The target was an ASCH domain-containing protein from Pseudomonadota.

Target sequence: MIVIPKSPEIEAFWKKACAFLEIGEDTHYCALPFCEHYENTDVEELDIIDGIAELAVKSLKRGTCHQAMQFEKDNIPMRSVGDYWVVVKTDSTPICVIKIIAINIVPFNQVGPAFAASEGPEGGLIPSHENWSNAHREYFQEQCERWGVAWHEDHPAVCESFITVYSPDYLFGIR

Starting nanobody, numbered sequentially along the chain: QVQLQESGGGLVQAGGSLRLSCAASGNIDPTKSRGWYRQAPGKEREFVAAILPEDIITYADSVKGRFTISRDNAKNTVYLQMNSLKPEDTAVYYCASFYIDYWGQGTQVTVSS

Predicted complex (target, then binder):
């Protein structure tokens, strides 16, 4: 996971979210995109990543899945139920706030169709367990290749379920 | 040189208990993840349990409530306490540090009826 520095824009967005949610501005949160991207990531992949973020804006995406190893590789503590996440686009623009409502840790090859469906039509794919599995396997294989470790279908996966709690451009109809 | 060494396997009657150990040598960080996997003859390897950083633990459904994973960071050792053993638990049990792709040689567990 690439932890995004809390820019003045992200802090201002968070303050507006806190006012809307009636929570303290010092409430803990993280700022992250859903997928990693690097300086050489092509435009089509950036558009896919930004499209995934829009699914959360519209509450069509209600889950995300990570290799448990990624938290170790990035030295990031796993999230807890109740944690807030400011979703950012690939240009670091904040677009919504999600709240983690459940976490389930299982081997990747045991992630079920109910969770796969909760991720919505990512990348414009028909939301099926097979399409979900193939897309995530490819992504996780690329991560393992970058880390220099072998991929295994039974690597522990962290399945996070969430709700979108603040979505100003969508919720407020500002267009 | 990094090695993972399993021990504690053996023959036990159904309903019995065994405790497996996975001792790490070399520069393995004792706080990083370790997992247990098993493979019975003619079957695919299956996940059993893992202990992750900050002692976050997960179990396969088939062993939940019967097996307990734990670690001793000072000894750089991870344990698998196996209670209420069933013949279906018969397998070679492997310790893994999948973070750096190291696997032990395995220890045989045989559960007789």
């Amino acid at each position: 996971m690439i932890v995004i520095p809390k820019s003045p824009e992200i802090e201002a967005f968070w303050k507006k979210a806190c006012a809307f949610l009636e929570i303290g501005e010092d409430t803990h949160y993280c700022a992250l995109p859903f997928c990693e991207h690097y300086e050489n990531t092509d435009v089509e992949e950036l558009d896919i990543i930004d499209g995934i973020a829009e699914l959360a804006v519209k509450s069509l995406k209600r889950g995300t899945c990570h290799q448990a190893m990624q938290f170790e590789k990035d030295n990031i503590p796993m999230r807890s139920v109740g944690d807030y996440w400011v979703v950012v686009k690939t240009d670091s623009t904040p677009i919504c706030v999600i709240k983690i409502i459940a976490i389930n840790i299982v081997p990747f090859n045991q992630v079920g169709p109910a969770f796969a469906a909760s991720e919505g039509p990512e990348g414009g794919l028909i939301p099926s367990h097979e399409n979900w599995s193939n897309a995530h396997r490819e992504y996780f294989q690329e991560q393992c290749e970058r880390w220099g470790v072998a991929w295994h279908e039974d690597h522990p996966a962290v399945c996070e379920s969430f709700i979108t709690v603040y979505s100003p451009d969508y919720l407020f109809g500002i267009r | 040189q990094v090695q993972l060494q399993e021990s504690g396997g053996g023959l036990v009657q159904a309903g019995g208990s065994l405790r497996l150990s996975c001792a790490a040598s070399g520069n393995i960080d004792p706080t990083k993840s370790r997992g247990w996997y098993r493979q019975a003859p003619g079957k695919e390897r299956e996940f059993v349990a893992a202990i992750l950083p900050e002692d976050i633990i997960t179990y396969a459904d088939s062993v939940k409530g019967r097996f307990t994973i734990s670690r001793d960071n000072a000894k750089n050792t991870v344990y698998l306490q196996m209670n209420s053993l069933k013949p279906e638990d018969t397998a070679v049990y492997y310790c893994a540090s999948f973070y750096i792709d190291y696997w032990g040689q395995g220890t045989q567990v045989t559960v007789s009826s």

All structures and changes in binding were computational predictions, and none was confirmed by measurement.

The first mutant carried E54R+I56D+Y99F. In the starting nanobody, E54 grazed target P77, I56 lay against target M78, and Y99 contacted target E72 and K73, with a hydrogen bond from its backbone to K73. The combination was predicted to be strongly deleterious, and no reliable binding mode emerged. Placing a charge against the methionine may have been costly, but the mutations could not be separated.

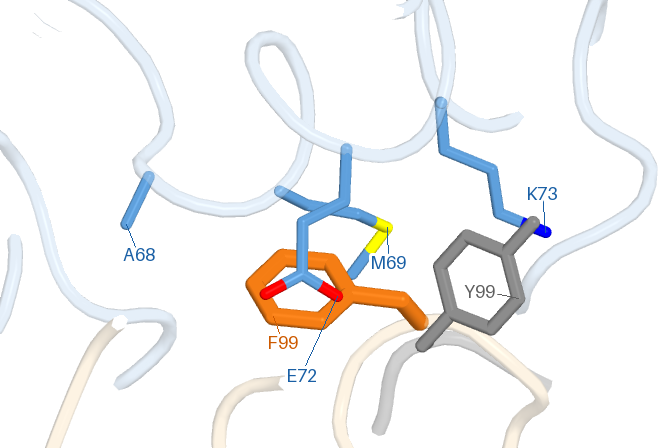
Y99F near target M69, E72 and K73, with the old side chain in gray, the new one in orange and target residues in blue. The close-ups each come from a single predicted structure, whose polar contacts are dashed; the text goes by what most predictions agree on, which may be fewer bonds.

K32R+I100L+D101F was also made in the starting design. Binder K32 contacted target E72 and hydrogen-bonded to its backbone, I100 brushed target V149, and D101 met V149 and hydrogen-bonded to target H152. This mutant came out far behind in the prediction and could not be placed with confidence. Phenylalanine cannot reproduce the aspartate's hydrogen bond, which was one possible cause.

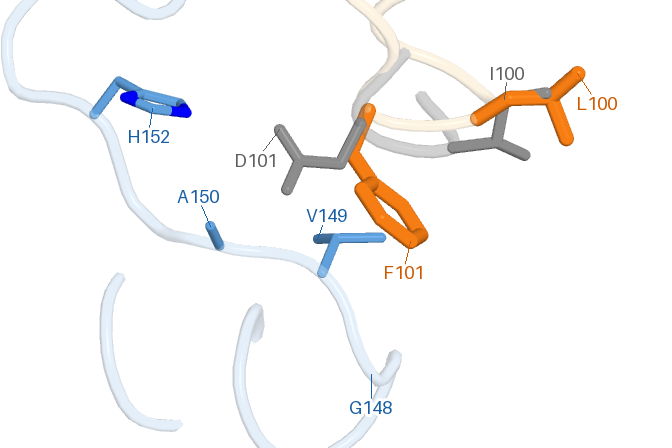
D101F and I100L, overlaid on the earlier pose, near target V149, A150 and H152.

P53Y replaced a CDR2 proline that rested on target E72. It was predicted to be beneficial and became the working design. The tyrosine kept that contact, reached target F71 and hydrogen-bonded to target N75. Nearby, binder L52 gained contacts with target A68 and P156, and binder E54 settled against target P77. The benefit probably reflected both the added surface and a closer fit of the loop.

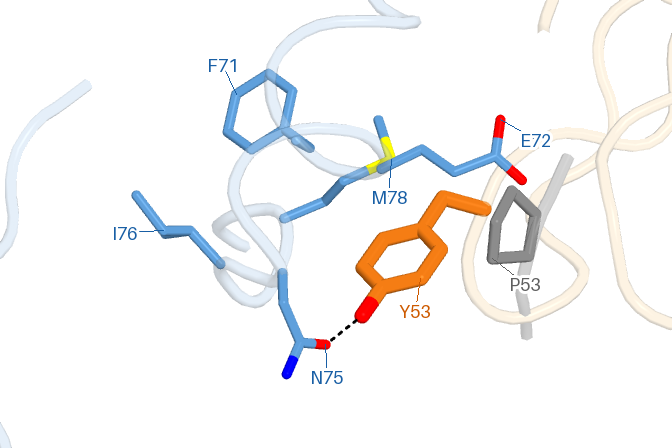
P53Y near target F71, E72 and N75.

T31H+Y53W+Y99F altered binder T31, at the fringe of target E72, along with Y53, on target F71, E72 and N75, and Y99, on target E72 and K73. It was computed to be highly unfavorable, with an uncertain placement. Tryptophan might have been too bulky at position 53, although either accompanying mutation could have been responsible.

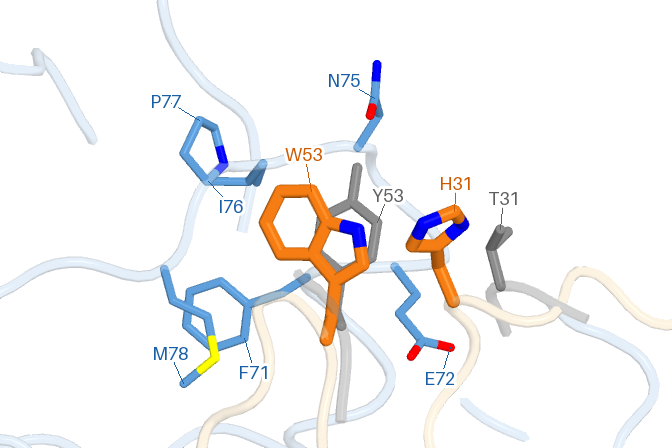
Y53W and T31H near target F71, E72, N75 and M78.

E54Q removed the charge from a binder residue that, in the working design, contacted target P77 and hydrogen-bonded to the backbone of target M78. The mutant scored below the working design in the prediction. Glutamine stayed against P77 but did not form the hydrogen bond in this setting, which likely explained the setback.

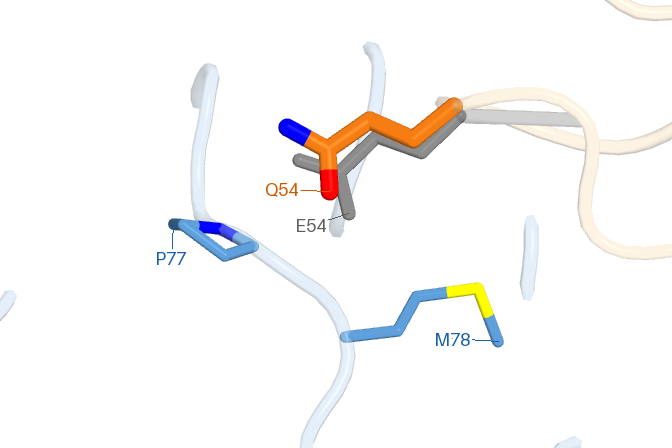
E54Q beside target P77 and M78.

E54L put a hydrophobic side chain in place of the same glutamate, on target P77 and M78. It was predicted to destabilize the complex severely, and no dependable model resulted. Leucine's side chain cannot hydrogen-bond, suggesting that nonpolar contact alone was insufficient here.

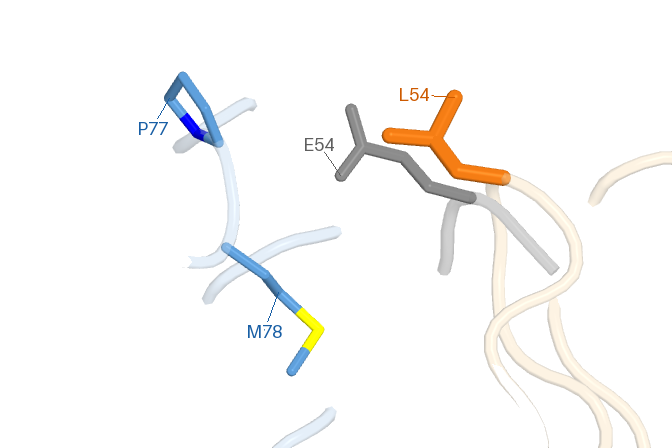
E54L beside target P77 and M78.

T31A shortened a CDR1 residue that made only marginal contact with target E72. The computed effect was strongly deleterious, and the binding mode was left unresolved. So slight a contact did not explain this result; the threonine may instead have supported the loop's shape.

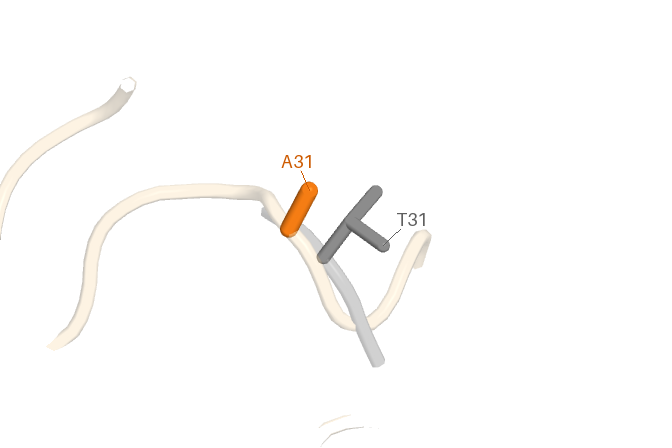
T31A, with no target residue close enough to be drawn.

In S33V+I100F+D101E, the replaced binder residues were S33, hydrogen-bonded to target E72 through both backbone and side chain, I100, at the edge of target V149, and D101, which contacted target V149 and A150 and hydrogen-bonded to H152. The mutant fell far behind in the prediction, without a credible pose. Loss of the serine hydroxyl and lengthening of the acid were both plausible causes.

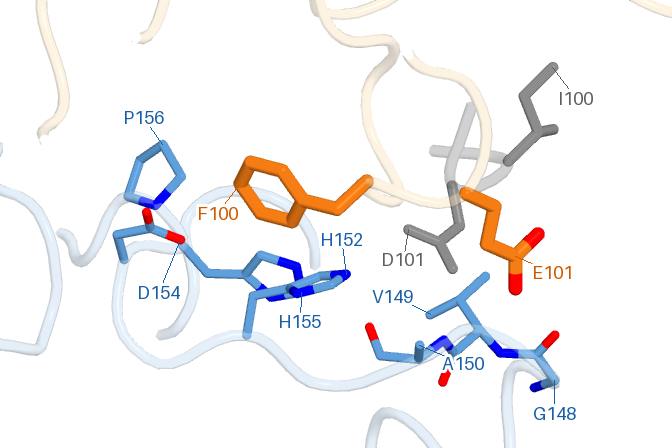
I100F and D101E, overlaid on the earlier pose, near target V149, A150, H152 and D154.

D101T changed only the CDR3 aspartate that faced target V149, A150 and H152. This was computed to be very unfavorable, and the nanobody could not be positioned reliably. Together with the mutants carrying phenylalanine or glutamate here, the result suggested that pairing with H152 depended on both the charge and the reach of aspartate.

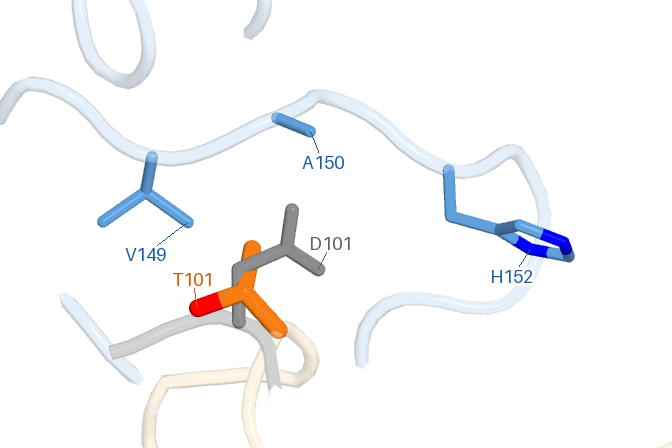
D101T near target V149, A150 and H152.

Y53D exchanged the tyrosine lying across target F71, E72 and N75 for a small acid. Marked destabilization of the complex was predicted, with no trustworthy arrangement of the chains. A carboxylate would probably be repelled by E72 and offer little nonpolar surface to F71.

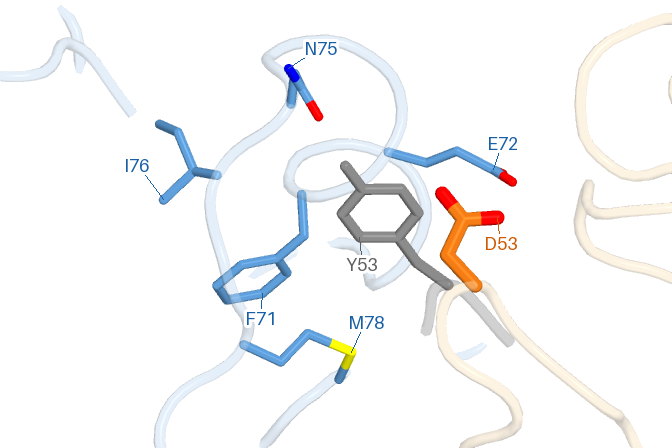
Y53D, overlaid on the earlier pose, near target F71, E72 and N75.

F98I replaced the CDR3 ring that sat against target P156. In the prediction it scored far below the working design and lacked a well-defined binding mode. Aromatic rings stack well on proline, and a branched aliphatic side chain presumably could not cover the same surface.

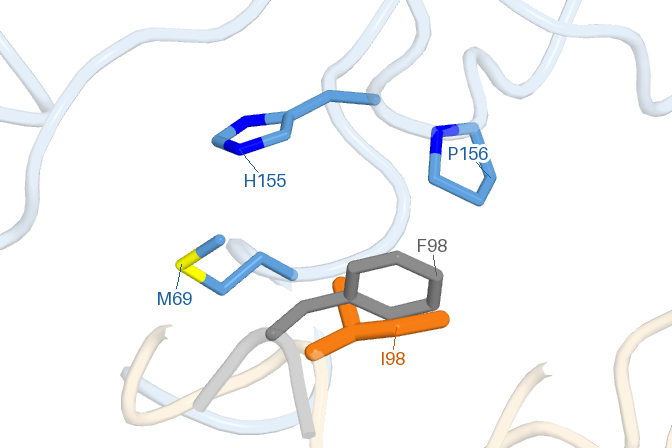
F98I near target M69, H155 and P156.

S33N enlarged the binder serine that hydrogen-bonded to target E72. The mutation was predicted to be strongly deleterious, leaving the pose in doubt. Asparagine can also donate hydrogen bonds, so the site appeared to need the small size and geometry of serine as well as polarity.

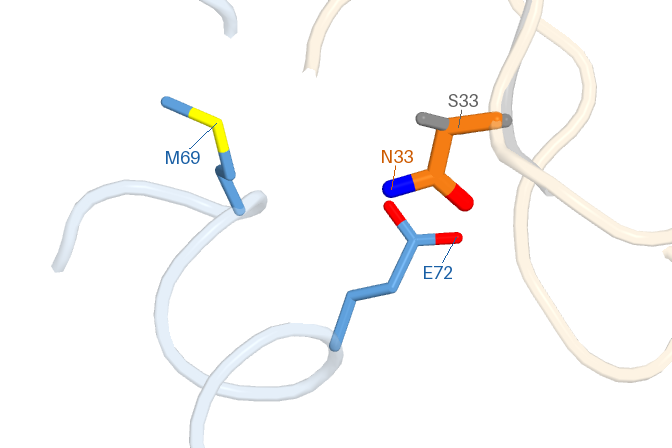
S33N, overlaid on the earlier pose, near target M69 and E72.

Y53V+E54Q+I100D changed binder Y53, on target F71, E72 and N75, together with E54, on target P77 and the M78 backbone, and I100, which skimmed target V149. It came out far ahead in the prediction and became the working design. V53 gave up F71 and N75 but lay against E72 and M78. Q54 contacted both P77 and M78 and this time made the backbone hydrogen bond, while D100 remained peripheral. Because E54Q alone had been computed to be unfavorable, its effect probably depended on context, with the smaller valine perhaps letting the loop close around M78. No single mutation could be credited.

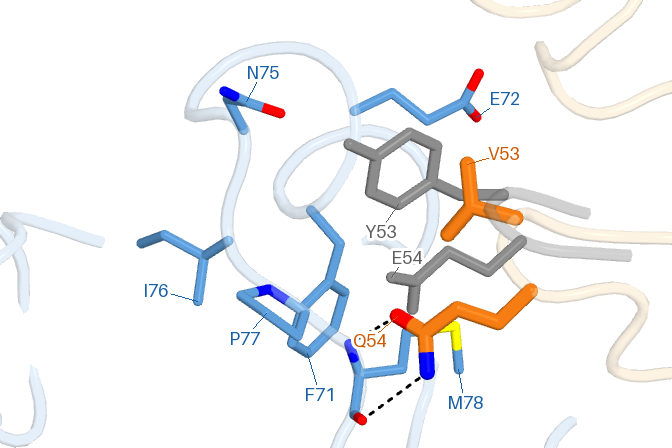
Y53V and E54Q near target E72, P77 and M78.

F98I was tested again in this background, where the binder's phenylalanine contacted target M69 as well as P156. It was again computed to be highly unfavorable and gave no convincing model, supporting a need for the ring in both backgrounds.

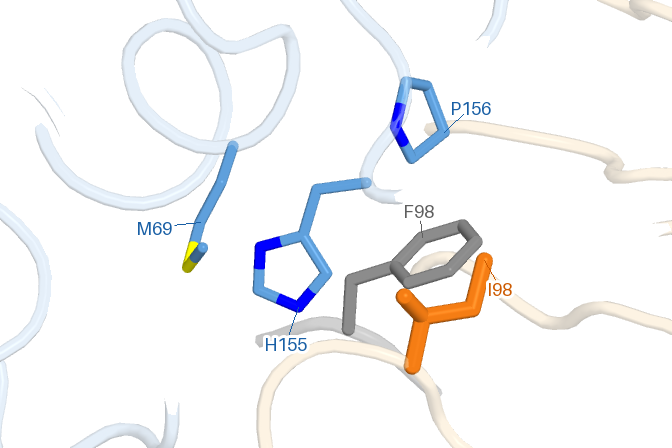
F98I near target M69, H155 and P156.

Q54L replaced the glutamine that lay along target P77 and M78 and hydrogen-bonded to the M78 backbone. The mutant was predicted to destabilize the complex greatly, and its placement was unreliable. As with E54L, losing the polar group was the likely reason.

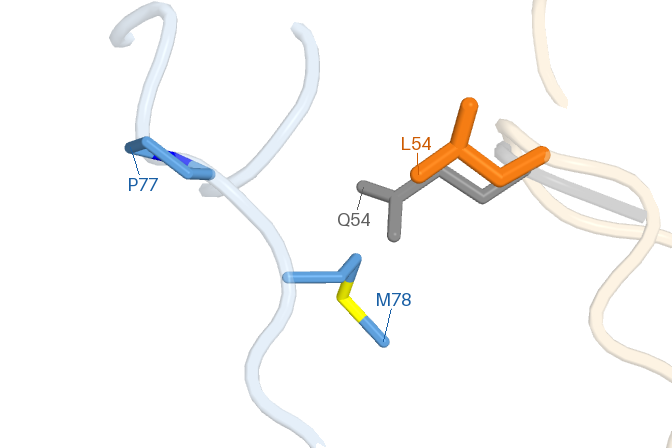
Q54L beside target P77 and M78.

L52I+I56L+T58Q altered binder L52, on target A68, M78 and I105, binder I56, on M78, and binder T58, which contacted I105 and hydrogen-bonded to its backbone. It scored far below the working design in the prediction. I52 lost M78, Q58 touched I105 without the hydrogen bond, and binder Q54 lost both P77 and its hydrogen bond to M78. New contacts from L56 to I105 and from binder V53 to target F71 apparently did not compensate, suggesting that even conservative changes could unsettle this loop.

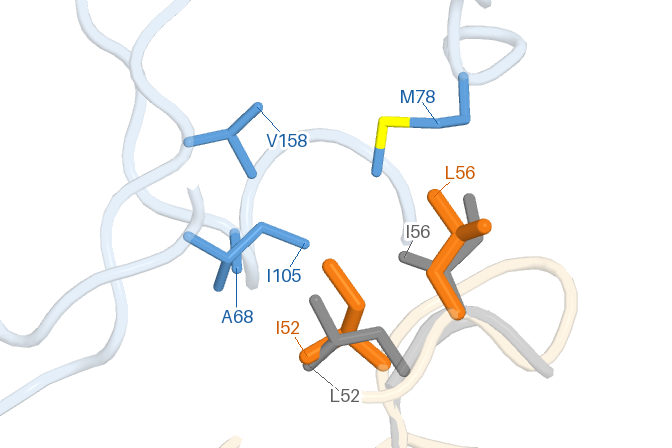
L52I and I56L near target A68, M78 and I105.

The best design overall was the starting nanobody with P53V+E54Q+I100D, reached by way of P53Y. It came out far ahead of the start in the prediction, with a confidently modelled interface.

Final sequence: QVQLQESGGGLVQAGGSLRLSCAASGNIDPTKSRGWYRQAPGKEREFVAAILVQDIITYADSVKGRFTISRDNAKNTVYLQMNSLKPEDTAVYYCASFYDDYWGQGTQVTVSS

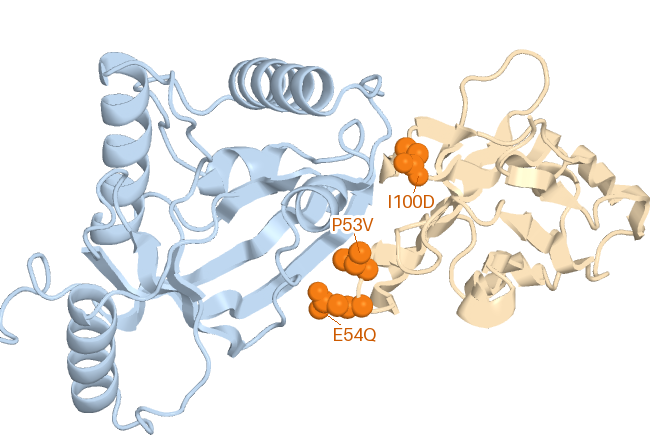
The final complex, with the target in pale blue, the binder in pale orange and side chains that differ from the start as orange spheres.

Overall, the predictions favored a binder that surrounded target M78 and the neighboring I105 with aliphatic side chains (L52, V53 and I56) and reached the backbones of those two target residues with polar ones (Q54 and T58). They also favored a small hydroxyl at binder position 33 for target E72, an aromatic ring at 98 for target M69 and P156, and aspartate at 101 for target A150 and H152. Binder K32 and Y99 covered target E72 and K73, but were never varied alone. The framework contributed untested contacts: Y37 and R45 with target D154, the latter a salt bridge, R45 and W103 with target H152, and F47 with target P107. The predictions argued against an acid at binder position 53, leucine at 54, alanine at 31, asparagine at 33, isoleucine at 98 and threonine at 101, and against trading hydrogen bonds to the target backbone for extra nonpolar contact.